# Shaping a minibinder against a bacterial SRPBCC protein

Our target is a bacterial protein of the SRPBCC family. The site we are looking at combines a helical surface rich in leucine and methionine with neighboring loops, strands and several lysines.

Here is the target: MAHYTEKTITVNLPADKIWQVLDDFSSVERFAATIQSSPIIGDITSGLGTKRKCTFHDGSSLVEEIIEYRQNEKIALRLSDYTLPLKSMQAEIKVTAIDDKQSELFMSTEFEVKAGPLGWLLGQFLMRPMMKSVFKNQLAGLAYHCATGRQIDKKMPAKEELTDWVIG

And here is the starting binder, 76 residues long: SMRERIRRLVRRLRNPRIRRIFLQIANHAFYLMDHIDVDDDDDDDDDDDEENNRRFRRRQEEFALRLVRFLLRLEQ

Backbone model:
């Protein structure tokens, strides 16, 4: 009874520039509006097995671990230690060059909520629709941060500030 | 507010695990709605982000309200 959602956007940035930010695994606090902090946990600081503790502004939290790493292409994540009532959660981030100036960014998640059929209803109709929007906002924020060096906290930049970098 | 009404109704549920899980999921979803711009594929060119966010928020709150009312009826 797992839920799935994904989002793809096209951005006016070269793939290697985006990857440099993603490869700093603590960087998500700088481009995801909903994430307050995301420090690295433990001794591994990049690549396979790297973990970050993500804390949202509402105080909820989880740990993300890189379980698949293909440089300049893909990061797959296992989530754990979540404060929300989840049975499981995984995510994937991909960067694909369109040309030397533009890239396609992809993010997906698969998750399952505790409590059987009620958990499924809550996951399917309250959480899943939110996650698609969260991904669009996170990918747009990543492009903005890569392009301008500016950080995002609590609220997305105005649409006008995004249109130079985010095609759609 | 609709969110306060939903929370009050959820607190009336007799099953403490259901009550806790519903509140945790709904409160986090409501938090997310306040901090993101909604990705609405049916977006009209005339709609701005605030209107899209309000429409989506209303839809999600109405679903949560219907669900908690249904659960309260099942506990009767």
């Amino acid at each position: 009874m797992a839920h799935y959602t994904e989002k793809t956007i096209t951005v006016n940035l070269p793939a290697d520039k985006i990857w440099q930010v993603l490869d700093d695994f603590s960087s998500v606090e700088r481009f995801a509006a909903t994430i307050q902090s995301s420090p690295i946990i433990g001794d591994i600081t990049s690549g396979l097995g790297t973990k970050r503790k993500c804390t949202f502004h509402d105080g909820s939290s989880l740990v993300e671990e890189i379980i698949e790493y293909r440089q300049n292409e893909k990061i797959a994540l296992r989530l754990s230690d979540y404060t929300l009532p989840l049975k499981s959660m995984q995510a994937e981030i991909k960067v694909t060059a369109i040309d030397d100036k533009q890239s396609e960014l992809f993010m997906s998640t698969e998750f399952e909520v505790k409590a059987g059929p009620l958990g499924w209803l809550l996951g399917q109709f309250l959480m899943r629709p939110m996650m698609k929007s969260v991904f669009k906002n996170q990918l747009a924020g990543l492009a903005y941060h890569c392009a301008t060096g500016r950080q995002i906290d609590k609220k997305m930049p105005a649409k006008e500030e995004l249109t130079d970098w985010v095609i759609g | 507010s609709m969110r306060e009404r939903i929370r009050r109704l959820v607190r009336r549920l007799r099953n403490p695990r259901i009550r806790r899980i519903f509140l945790q999921i709904a409160n986090h979803a409501f938090y997310l709605m306040d901090h993101i711009d909604v990705d609405d594929d049916d977006d009209d060119d005339d709609d701005d982000d605030e209107e899209n966010n309000r429409r989506f928020r209303r839809r999600q709150e109405e679903f949560a309200l219907r669900l908690v009312r249904f659960l309260l009826r099942l506990e009767q």

Every structure and binding outcome we discuss is computed, and none is measured.

The binder's second helix runs across the site, from target P85 and L118 to target T34 and H57. An acidic binder loop then passes target S133, K136 and K7, and the third helix returns along target F125 and L126. Edits always refer to the binder, and each variant is built on the best design so far and compared with it.

## The two contact helices and the loop between them

Q24R + Q60E appears to impair binding severely in the prediction. Binder Q24 originally rests against target P85, while binder Q60 hydrogen-bonds to the backbone of target F125 and L126. After the edits, the binder has no reliable placement. Glutamate cannot donate a hydrogen bond as glutamine does, which may matter, but the new arginine could also be responsible.

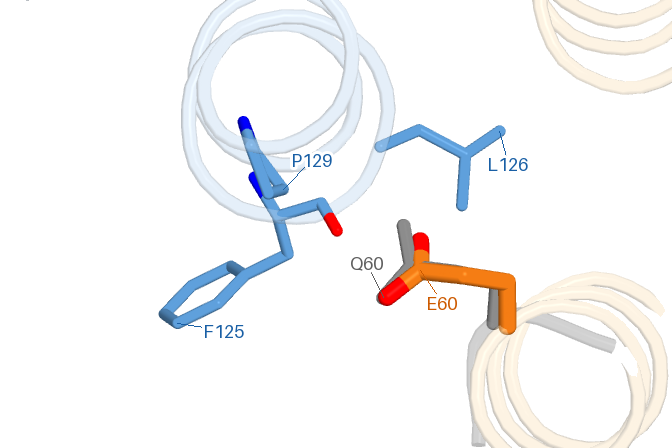
Q60E is shown beside target F125, L126 and P129, with the old side chain gray, the new one orange and target residues blue. These views use one predicted model apiece and draw its polar contacts as dashes; the text goes by what most predictions agree on, which may be fewer bonds.

For L32Q + D39Q, predicted affinity comes out about level. Binder Q32 keeps the leucine's contacts with target T34, M130 and V134, reaches target F56, and adds a hydrogen bond to T34. Binder Q39 gives up the aspartate's salt bridges to target K7 and K136. Gains and losses may cancel, or neither may matter much. We keep the starting design.

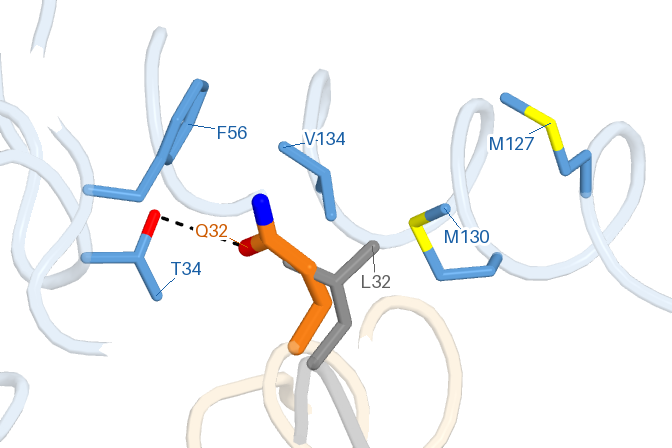
L32Q is shown among target T34, F56, M130 and V134.

I18L + Y31E + Q60F leaves the binder's predicted hold on the target looser. Binder L18 still meets target L118. Binder E31 stays against target H57 and D58 but loses the tyrosine's hydrogen bonds to the backbone of target T34 and H57. Binder F60 trades its hydrogen bonds for packing against target L126 and M130. Those lost bonds, or an acid placed beside target D58, could explain the decline.

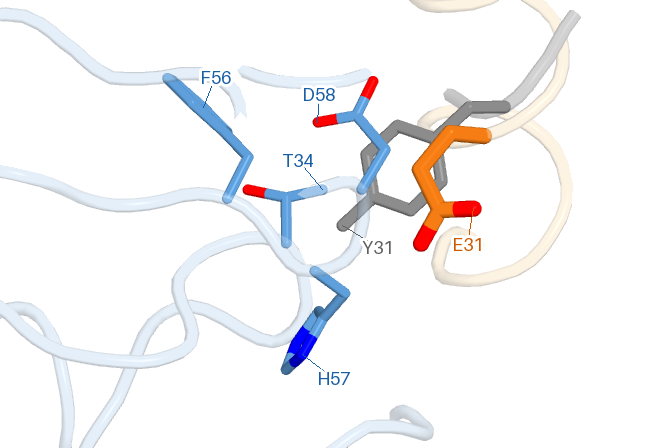
Y31E is shown next to target T34, F56, H57 and D58.

I36F + D37E + L71A is predicted to be a large setback. In the binder loop, I36 nestles among target M130, S133, V134 and N137, whereas phenylalanine reaches only V134 and N137. Binder position 37 loses its backbone hydrogen bond to target N137, and binder A71 scarcely reaches target L118. Perhaps the rigid ring unseats the loop, though we cannot separate the edits.

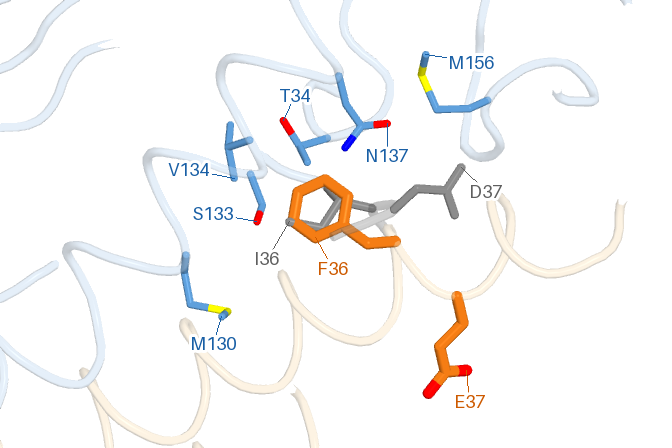
I36F + D37E is shown near target M130, S133, V134 and N137.

## The ends of the second helix

For the binder carrying I18F + Y31F, the modelled association is favored over the best design so far. Binder F18 lies against target L118, as the isoleucine does. Binder F31 gives up the hydroxyl's hydrogen bonds and packs against target T34 and F56 as well as H57 and D58. Better nonpolar packing at either end of the helix is plausible, but neither edit can take sole credit. We carry both forward.

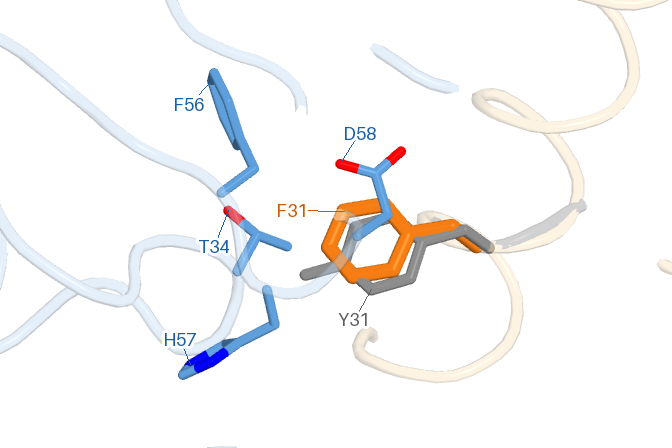
Y31F is shown against target T34, F56, H57 and D58.

So here's the deal with H35T + D39Y: it is predicted to bind about the same. Binder position 35 switches from target K154 to target A33 and T34. Binder Y39 loses the salt bridges to target K7 and K136, yet still leans on K136 and keeps its backbone hydrogen bond to target S133. Again, the charge here seems dispensable. We leave these edits aside.

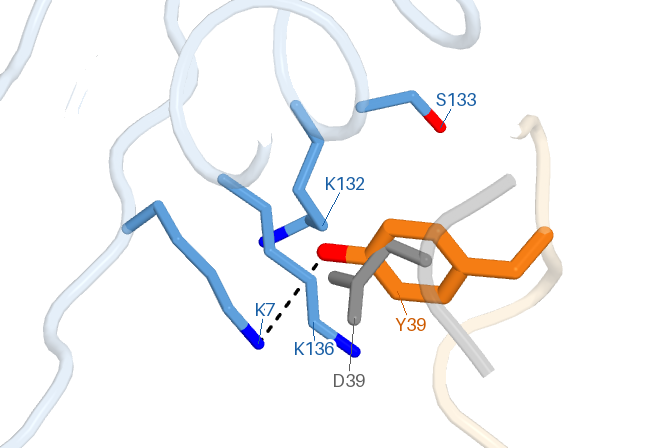
D39Y is shown with target K7, K132, S133 and K136.

## The middle of the second helix

I21V + I25V + D49E appears to weaken predicted binding drastically. Binder I21 normally touches target P85, K114 and A115, and binder I25 sits among target P85, V113, L122 and M127. Binder D49 only grazes target K159. The variant yields no trustworthy complex. Each valine is a carbon smaller than isoleucine, so together they may leave this nonpolar patch underfilled.

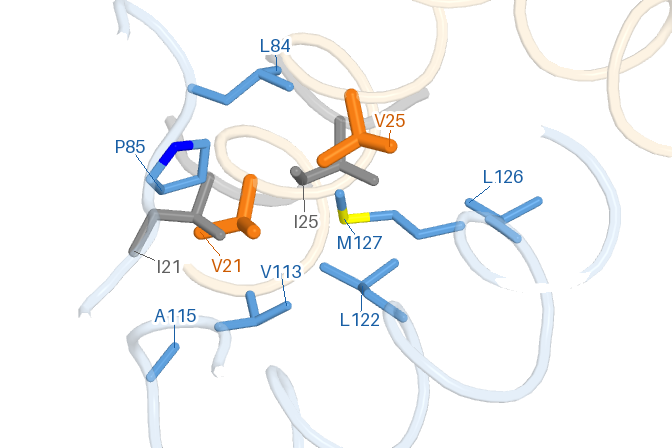
I21V + I25V is shown near target P85, V113, A115, L122 and M127.

With I21V + A26V, computed affinity is sharply down. Alongside the trim near target P85, this enlarges binder A26, which just brushes target L126. The binder's position becomes uncertain, so we have no new contacts to read. Valine branches close to the backbone and suits a helix less well than alanine, which is one possible cause.

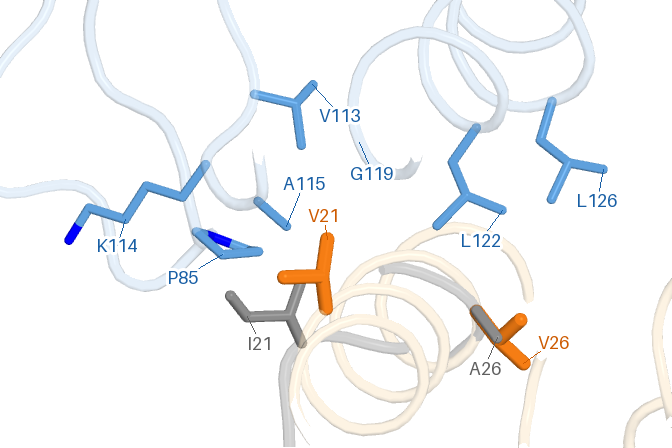
I21V + A26V is shown with target P85, K114, A115, L122 and L126.

F22Y + A29I + Q60F leaves the modelled hold much looser. Binder Y22 keeps target L122 but exchanges L118 for L126. Binder I29 presses on target L126, M127 and M130, which alanine only skims, and binder F60 loses the hydrogen bonds to the target backbone. Farther away, binder H28 and D39 lose hydrogen bonds to target S60 and S133, respectively. The added bulk may shift the binder enough to break these polar contacts.

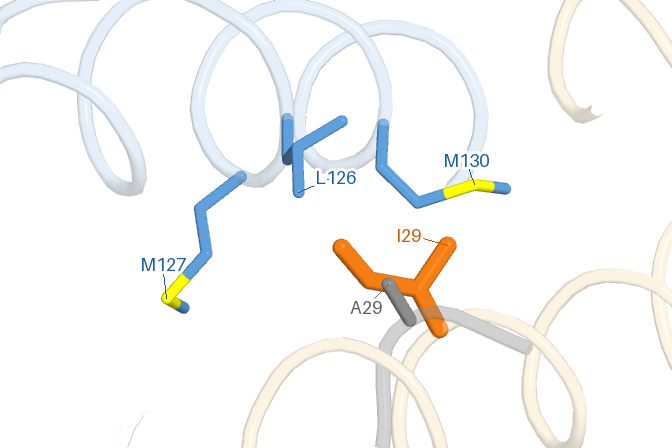
A29I is shown facing target L126, M127 and M130.

I25T + A26V is likely a major setback, by the prediction. No dependable arrangement replaces the packing of binder I25 against target P85, V113, L122 and M127. Threonine would bring a hydroxyl into those greasy surroundings, where shedding water is costly. But A26V, near target L126, is present again and could share the blame.

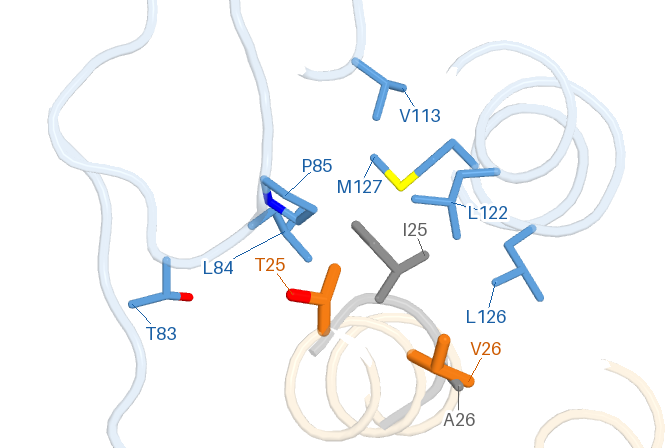
I25T + A26V is shown among target P85, V113, L122, L126 and M127.

## The ring side chains of the second helix

With F22W + H28I + M33W, the computed association is strongly disfavored relative to the best design so far. Binder F22 ordinarily covers target L118 and L122, binder M33 meets target M130, and binder H28 hydrogen-bonds to target D58 and S60. Isoleucine cannot make those bonds, and the tryptophans may be too large. That remains inference, because the variant cannot be placed with confidence.

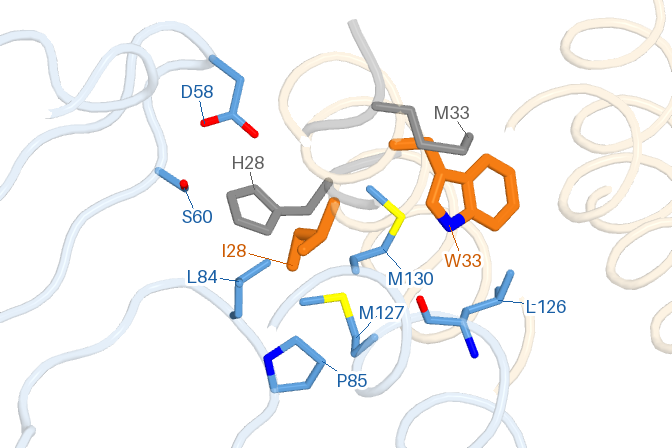
H28I + M33W is shown near target D58, S60, L84 and M130, with the variant laid onto the earlier design's pose.

Here's the story with F31Y + D49N: we expect it to bind about as well as the best design so far. Binder Y31 regains hydrogen bonds to the backbone of target T34 and H57 while keeping the ring's packing. Binder N49, like the aspartate, hardly reaches target K159. Either ring seems acceptable at position 31, which hints that I18F contributes to the earlier gain. We keep F31 and D49.

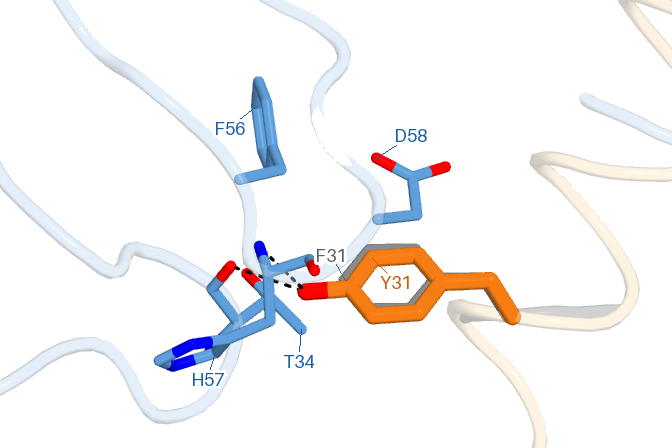
F31Y is shown beside target T34, F56, H57 and D58.

F22V + F31L appears to impair modelled binding badly. It removes the binder ring covering target L118 and L122, along with the one lying against target T34, F56, H57 and D58. No convincing complex emerges. Both replacements are hydrophobic, so size and shape probably matter at one or both positions.

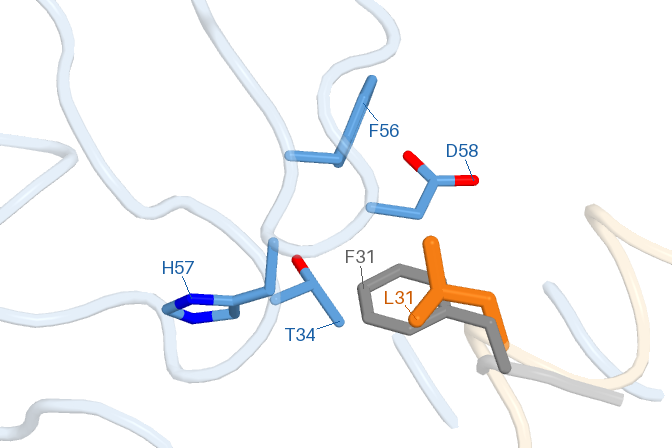
F31L is shown with target T34, F56, H57 and D58.

For F22E + I25L, predicted affinity drops steeply, and the binder finds no settled position. Glutamate at binder position 22 would put a charge against target L118 and L122, which offer it no partner. Leucine at binder position 25 keeps the isoleucine's volume but branches differently, and may fit poorly between target V113 and M127. Either could be enough.

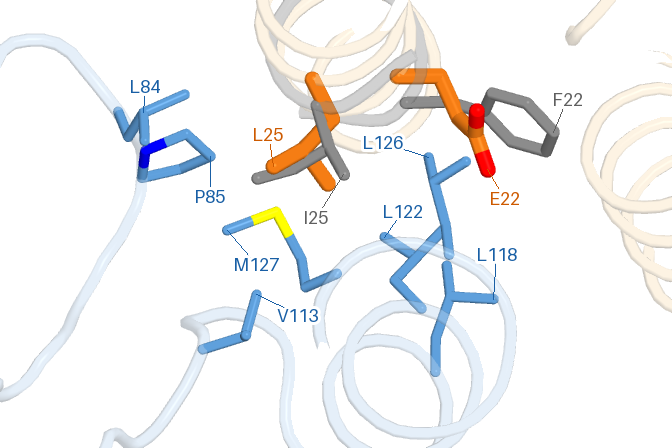
F22E + I25L is shown near target P85, V113, L118, L122 and M127.

## The interface rim and the helical face

I21V + H35T + D39Y leaves the predicted hold tighter, and we carry all three edits forward. Binder V21 keeps target P85 and A115 but lets go of K114. Binder T35 moves from target K154 to A33 and T34, and binder Y39 lies against target S133 and K136 without the old salt bridges. Binder F18 now also reaches target A115, and binder V38 meets target M130 and S133, although binder H28 loses target F56 and S60.

Remember that H35T + D39Y alone makes little difference, so I21V tips the balance in this setting. Yet I21V also appears in two variants that fare very badly. A small reseating of the binder may make its effect depend on the accompanying edits, but the contacts do not settle that.

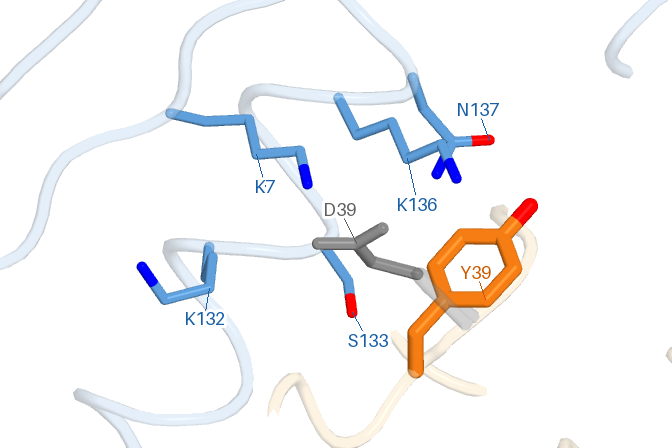
D39Y is shown alongside target K7, K132, S133, K136 and N137.

A29G + F56W + L67E is expected to be a serious setback. Binder G29 loses the alanine's contact with target L126, and binder W56 keeps target M130 but swaps P129 for S133. Binder L67 packs against target L118, L121 and L122, whereas glutamate only skirts that surface. A charge beside leucines is a plausible cost, as is a flexible glycine within a helix.

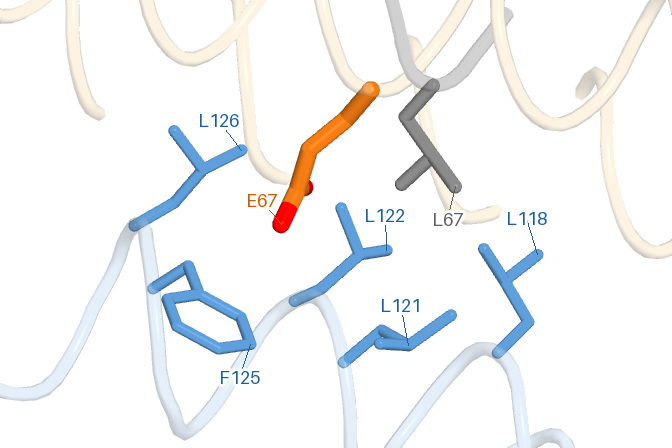
L67E is shown opposite target L118, L121, L122, F125 and L126.

For the binder carrying I25K + M33V, the predicted association is heavily disfavored. Lysine would bring a charge into the nonpolar cluster of target P85, V113, L122 and M127, and valine may fall short of target M130, which binder M33 reaches. With no reliable bound structure, we cannot tell which matters more.

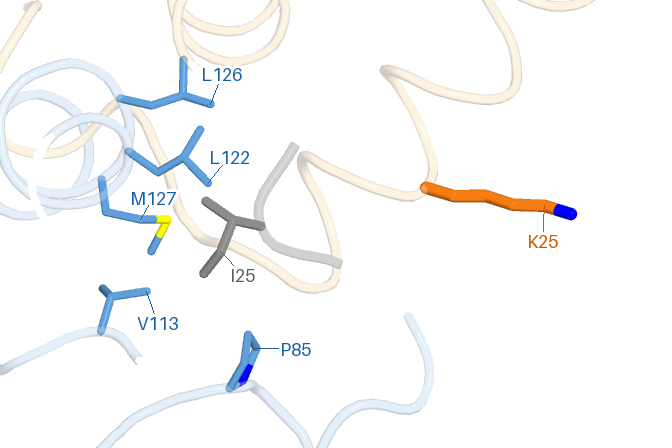
I25K is shown among target P85, V113, L122, L126 and M127, with the variant laid onto the earlier design's pose.

## The interface as a whole

The best design overall carries I18F + I21V + Y31F + H35T + D39Y. It is predicted to bind better than the starting design, and its interface is modelled with confidence.

Here is its sequence: SMRERIRRLVRRLRNPRFRRVFLQIANHAFFLMDTIDVYDDDDDDDDDDEENNRRFRRRQEEFALRLVRFLLRLEQ

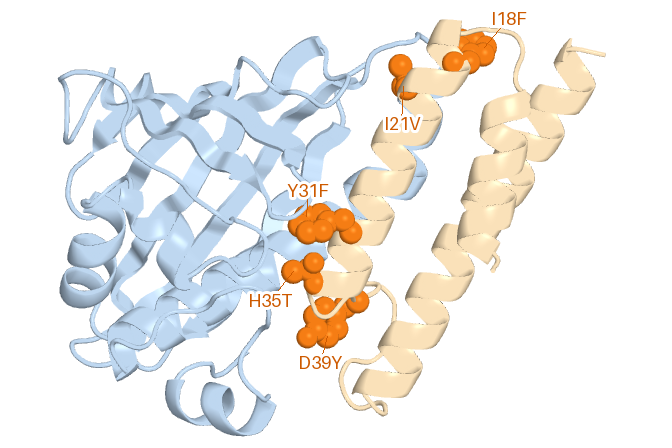
The whole final complex is shown with the target pale blue, the binder pale orange and the side chains that differ from the start as orange spheres.

So what does this target want? Because the edits come in groups, our answers for single positions are inferences. The predictions favor a closely fitted nonpolar face on the binder's second helix, with F22 against target L118 and L122, and I25 among target P85, V113, L122 and M127. Every variant that alters either binder residue fares far worse. Around them, the favored binder has phenylalanine at 18, alanine at 26 and 29, and an aromatic ring at 31, with or without a hydroxyl. Valine at 21 is favored in the company of binder T35 and Y39.

The predictions also favor keeping binder H28 and Q60 as hydrogen-bond partners for target D58 and the backbone of target F125 and L126, and keeping binder I36, L67 and L71 for nonpolar packing. Binder positions 32, 35 and 39 look more forgiving, and position 39 does not seem to need its salt bridges. What we should avoid, on these predictions, is charge or polarity against the target's leucine-rich patch, extra bulk in the middle of the second helix, and small side chains in place of its aromatic rings.